Antibody substitutions at a glyoxalase interface

The target is a bacterial glyoxalase: MRIGFVRVFVSDFKKSIEFYTRTLGMELDYTDGCYWAQFKSGDDVSLAIESCEPARMEEGSKLVGRFVGVTLLVEDISKTYTQLCDKQVEFTGPPEKQSWGGTLAHFKDPSGNVLTIMESKS

The starting antibody Fv, with each chain numbered sequentially, is: VH: EVQLVESGGGLVQPGGSLRLSCAASGFTFKLYNMHWVRQAPGKGLEWVAYIAIGRFFESYADSVKGRFTISADTSKNTAYLQMNSLRAEDTAVYYCARANDLVSVDKIDDLNTGFDYWGQGTLVTVSS VL: DIQMTQSPSSLSASVGDRVTITCRASQSIDDNLAWYQQKPGKAPKLLIYSASYRQSGVPSRFSGSRSGTDFTLTISSLQPEDFATYYCQQREESSWTFGQGTKVEIK

All structures here are computed, and whether a substitution strengthens, weakens or maintains binding is likewise a prediction, not a measurement.

We begin with heavy F56Y and light E93Y, a pair predicted to boost binding. In CDR-H2, the new tyrosine rests against target F5, as the phenylalanine did. In CDR-L3, the glutamate only grazed target Y35, whereas light Y93 hydrogen bonds to it through the backbone. Light W96 also settles against Y35, although heavy N33 loses its packing with target Y30. A closer fit around Y35 may help, but we cannot divide the credit. This mutant becomes the parent.

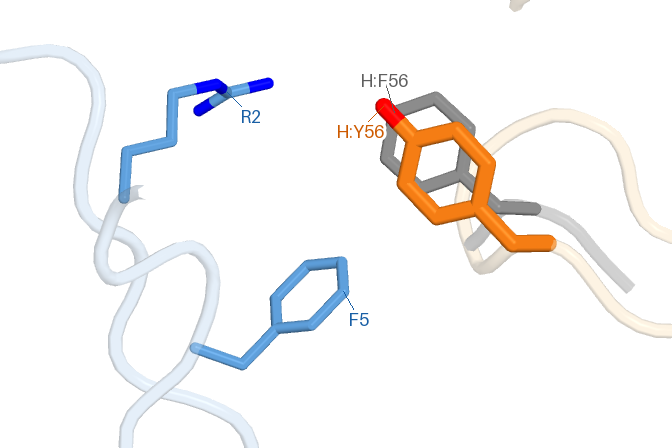
Heavy F56Y beside target R2 and F5, with the old side chain gray, the new one orange and target residues blue. Here and below, any dashes link polar atoms that lie close in one sampled model; the text goes by what most predictions agree on, which may be fewer bonds.

Next comes heavy I53D/G54N with light S94G, which is predicted to impair binding severely. In the parent, heavy I53 brushes target Y30, the backbone of heavy G54 hydrogen bonds to that tyrosine, and light S94 lies against target Y35 with a backbone hydrogen bond. The mutant cannot be placed reliably on the target. An added acid near target D29 and D32 is one suspect, altered loop flexibility another. We keep the parent.

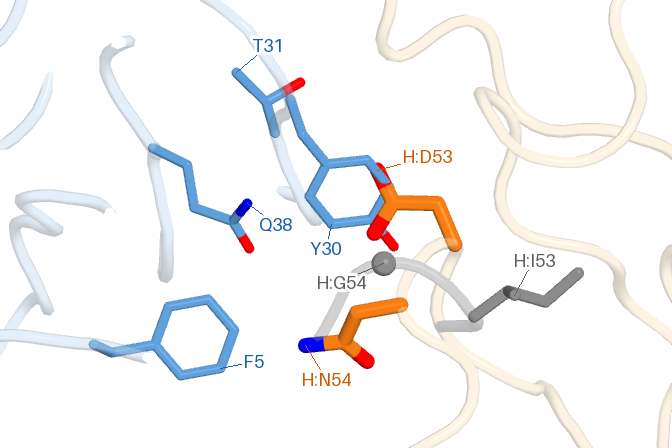
Heavy I53D/G54N, laid onto the parent's pose, with target F5, Y30, T31 and Q38.

Heavy N112T, in CDR-H3, is predicted to be highly damaging. The asparagine sits against target G33, while threonine finds no lasting contact. Heavy L111 gains target F13, but heavy N33 loses its hydrogen bond to the target T31 backbone and heavy A52 leaves target D32. The shorter, branched side chain may fit this loop poorly and unsettle the surrounding interface, so asparagine stays.

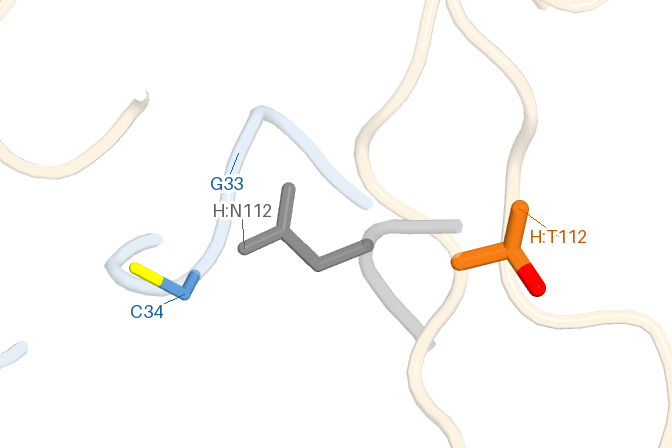
Heavy N112T with target G33 and C34.

For heavy Y50L, in CDR-H2, the prediction is sharply diminished binding. The tyrosine both touches target D32 and hydrogen bonds to it, and with leucine no dependable pose emerges. Leucine has neither the reach nor the hydroxyl, which suggests that this aspartate needs a polar partner here. Tyrosine is retained.

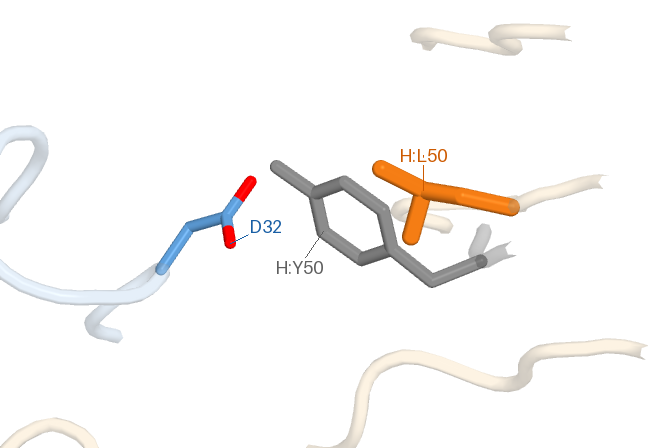
Heavy Y50L with target D32.

Light Y93S is predicted to be neutral. The backbone hydrogen bond to target Y35 fades to a glancing contact, while heavy I108 gains contact with target K14. Apparently the ring at light 93 is dispensable in this parent. With nothing gained overall, we continue with tyrosine.

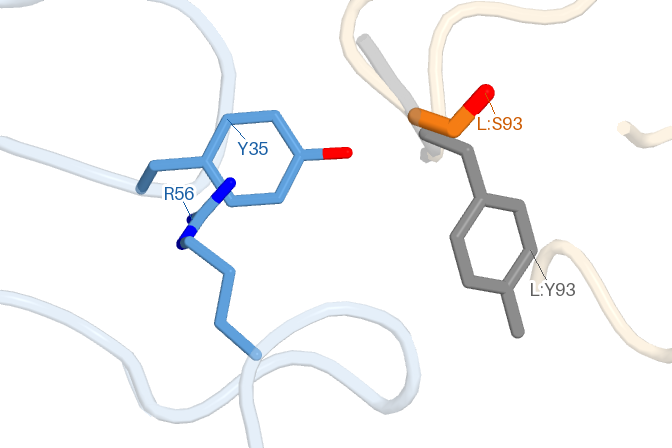
Light Y93S with target Y35 and R56.

Heavy N33F, in CDR-H1, is predicted to be strongly deleterious. The asparagine hydrogen bonds to target Y30, D32 and the backbone of T31, and the mutant yields no trustworthy complex. A bulky ring cannot supply those bonds and probably crowds this polar site. The parent stands.

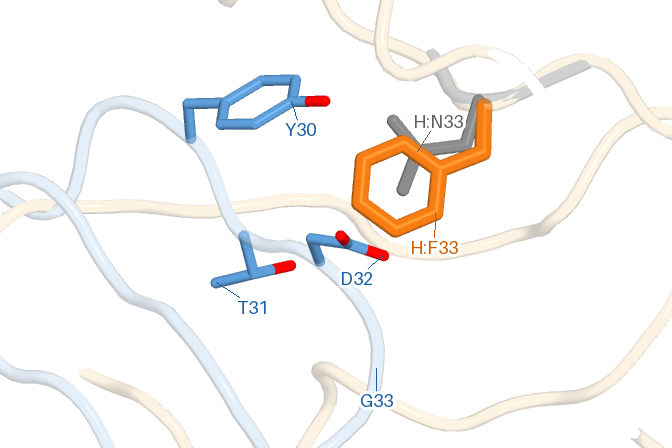
Heavy N33F, laid onto the parent's pose, with target Y30, T31, D32 and G33.

Now take heavy Y56H/L111F with light S94P, together predicted to diminish binding. Histidine preserves the contact with target F5. In CDR-H3, heavy 111 trades target I17 for F13 and C34. Proline still lies against target Y35, but the serine's backbone hydrogen bond is gone, as we might expect of a residue with no amide hydrogen. The bond from heavy G54 to target Y30 also disappears. These losses may outweigh the new packing, and none of the substitutions is kept.

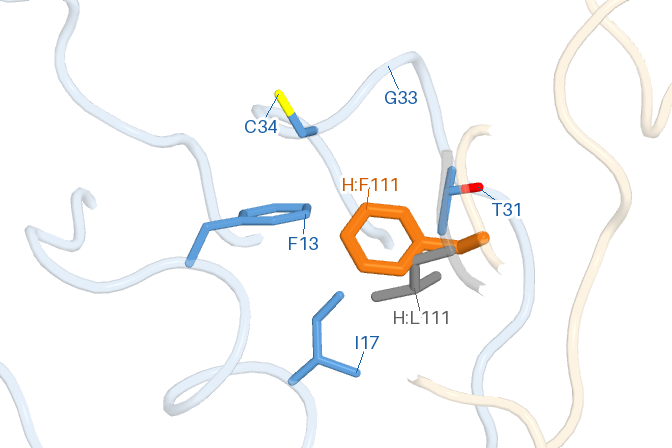
Heavy L111F with target F13, I17, T31, G33 and C34.

Heavy G54K/D101N with light E92D is predicted to be beneficial. Heavy K54 replaces glycine's backbone bond with packing against target Y30 and a salt bridge to target D29. In CDR-H3, heavy D101 had hydrogen bonds with target T31 and G33, but sat close to the like charge of target D32. Asparagine gives up those bonds, removes that charge and rests against Y30. Light 92 exchanges an uncomfortable approach to target E53 for a salt bridge with target R56.

Elsewhere, heavy V105, I108 and L111 gain contacts on the target helix, while heavy N33, A52 and R55 lose some around target residues 30 to 32. Better charge matching is a plausible common thread, though no substitution is tested alone. This is our new parent.

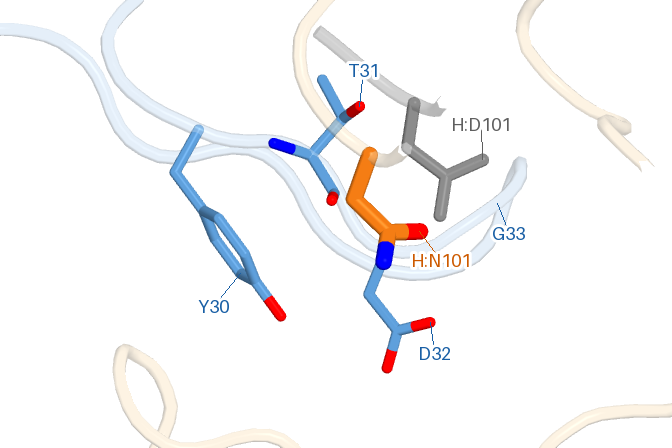
Heavy D101N with target Y30, T31, D32 and G33.

Heavy D109T combined with light Y93G/S94R is predicted to impair binding. Heavy 109, in CDR-H3, loses its salt bridge to target K14. In this parent, light Y93 lies against target Y35 and E50 and hydrogen bonds to E50, whereas glycine merely skims Y35. Light R94 does reach Y35 and form a salt bridge with target E53, where serine had no stable contact, but that seems insufficient compensation. We set this mutant aside.

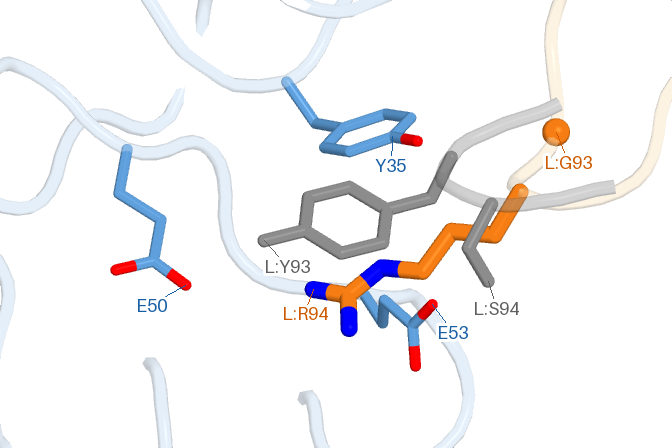
Light Y93G/S94R, with the parent laid onto the mutant's pose, beside target Y35, E50 and E53.

A single substitution in CDR-H3, heavy A99Q, is predicted to improve binding. Alanine makes no persistent contact, but glutamine reaches target D32 and hydrogen bonds to it. A longer, neutral donor seems well suited to this carboxylate. Heavy R55 regains target Y30, heavy N112 bonds to the target C34 backbone, and light Y93 recovers its backbone bond to target Y35, although heavy V105 and L111 shed some packing. We carry this mutant forward as the parent.

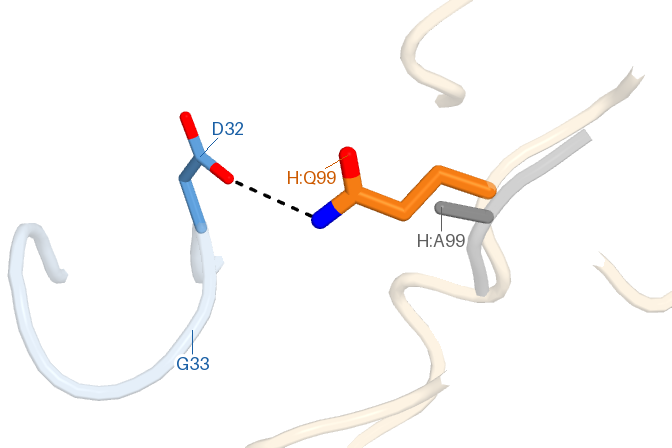
Heavy A99Q with target D32 and G33.

The pair heavy N33D/N112T is predicted to be deleterious. Aspartate keeps the hydrogen bond to target Y30, but now presents a negative charge to target D32, to which asparagine was bonded. Threonine loses the hold on target C34 and scarcely reaches G33. Heavy Y50 loses its bond to D32, heavy R55 its packing there, and heavy D106 its salt bridge to target R22. Either substitution could contribute, and both asparagines stay.

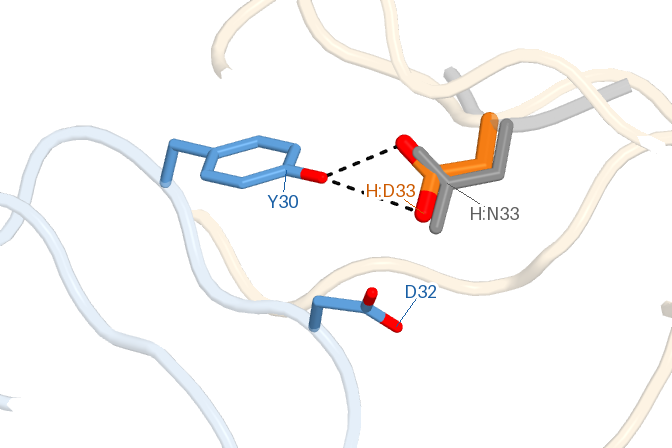
Heavy N33D with target Y30 and D32.

With heavy N33E and light D31Y, binding is predicted to diminish. Glutamate also keeps the bond to target Y30, and although it touches target D32, it brings like charges together. In CDR-L1, tyrosine forfeits the aspartate's salt bridge with target K14 and finds no replacement. Heavy R55 and L102 gain contacts, while heavy N101 and L111 lose some. Poorer charge pairing at either site could explain the result. The parent is unchanged.

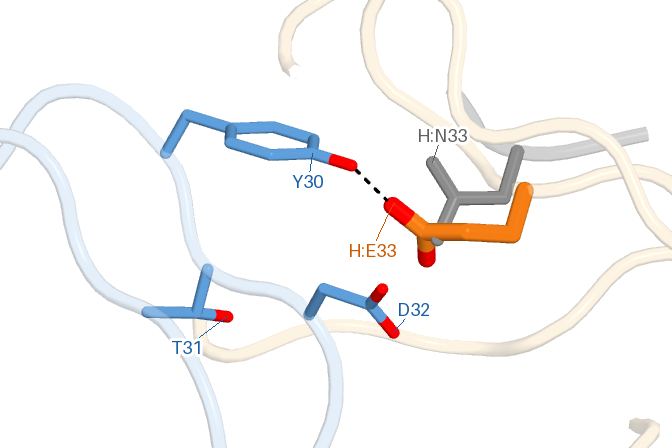
Heavy N33E with target Y30, T31 and D32.

Heavy D106E, in CDR-H3, is predicted to be tolerated, leaving binding about the same. Aspartate forms a salt bridge with target R22, while the longer glutamate only brushes it. That bridge may therefore contribute little, as is common for charge pairs exposed to water. We stay with aspartate.

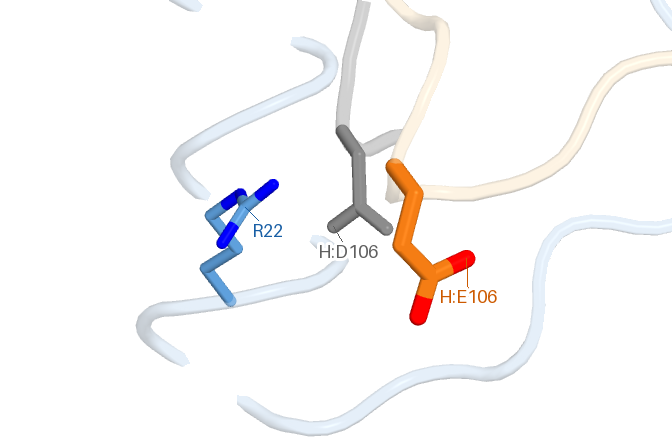
Heavy D106E with target R22.

Heavy N33D/D106E/D110K is predicted to be damaging. Heavy D33 again bonds to target Y30 while sitting near the charge of target D32, and heavy Y50 and R55 again loosen their grip on D32. Heavy E106 gives up the bridge to target R22, and heavy 110, also in CDR-H3, has no regular contact as either residue. Heavy V105 and L111 gain packing, but heavy N112 loses its bond to target C34. Since D106E alone is neutral, N33D is the likelier cause, though D110K is not excluded. We retain the parent.

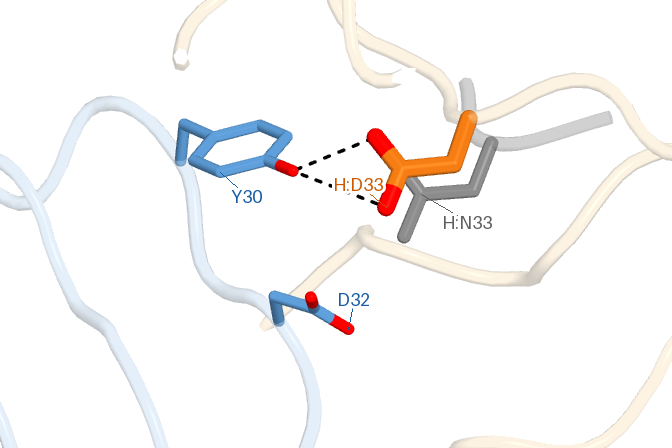
Heavy N33D, from the N33D/D106E/D110K mutant, with target Y30 and D32.

Heavy N33D paired with light D30G is predicted to impair binding. Light 30, in CDR-L1, has no sustained contact before or after. Heavy D33 holds target Y30 but trades the bond with target D32 for a like-charge encounter. The heavy Y50 bond and R55 packing at D32 are lost, as is the heavy D106 bridge to target R22. N33D is never tested alone, but this recurring pattern points to repulsion at D32. The mutant is not adopted.

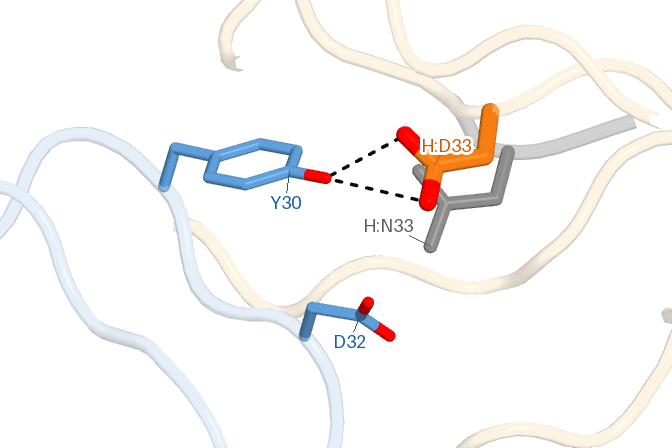
Heavy N33D, from the mutant that includes light D30G, with target Y30 and D32.

The best design overall carries heavy G54K/F56Y/A99Q/D101N and light E92D/E93Y. It has a confidently modelled interface and is predicted to bind far better than the starting antibody.

Its sequence is: VH: EVQLVESGGGLVQPGGSLRLSCAASGFTFKLYNMHWVRQAPGKGLEWVAYIAIKRYFESYADSVKGRFTISADTSKNTAYLQMNSLRAEDTAVYYCARQNNLVSVDKIDDLNTGFDYWGQGTLVTVSS VL: DIQMTQSPSSLSASVGDRVTITCRASQSIDDNLAWYQQKPGKAPKLLIYSASYRQSGVPSRFSGSRSGTDFTLTISSLQPEDFATYYCQQRDYSSWTFGQGTKVEIK

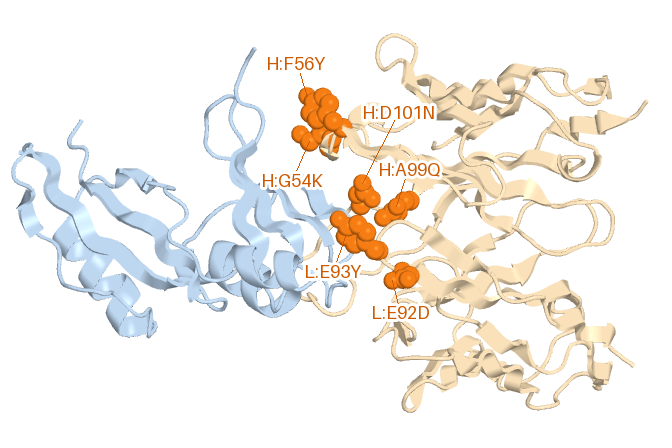
The final complex, with the target pale blue, the antibody pale orange and side chains that differ from the start as orange spheres.

So what does this target want? Above all, the predictions favor hydrogen bond donors and positive charge around the strand bearing target D29, Y30 and D32. Heavy N33, Y50 and Q99 hydrogen bond to D32, and heavy R55 and light R91 form salt bridges with it. Heavy K54 pairs with D29, and neutral heavy N101 lies against Y30. Just beyond, asparagine is favored at heavy 112, where it bonds to the target C34 backbone.

Around that polar center, the modelled interface uses aromatic rings, heavy Y56 against target F5 and light Y93 against target Y35. Aliphatic heavy V105, I108 and L111 cover the helix from target F13 to R22, and light D31 pairs with target K14. Light 93 accepts serine in an earlier parent, and heavy 106 accepts glutamate. The predictions argue against an acid or a bulky ring at heavy 33, leucine at heavy 50 and threonine at heavy 112, and they favor keeping target D32 among its polar partners and away from further negative charge.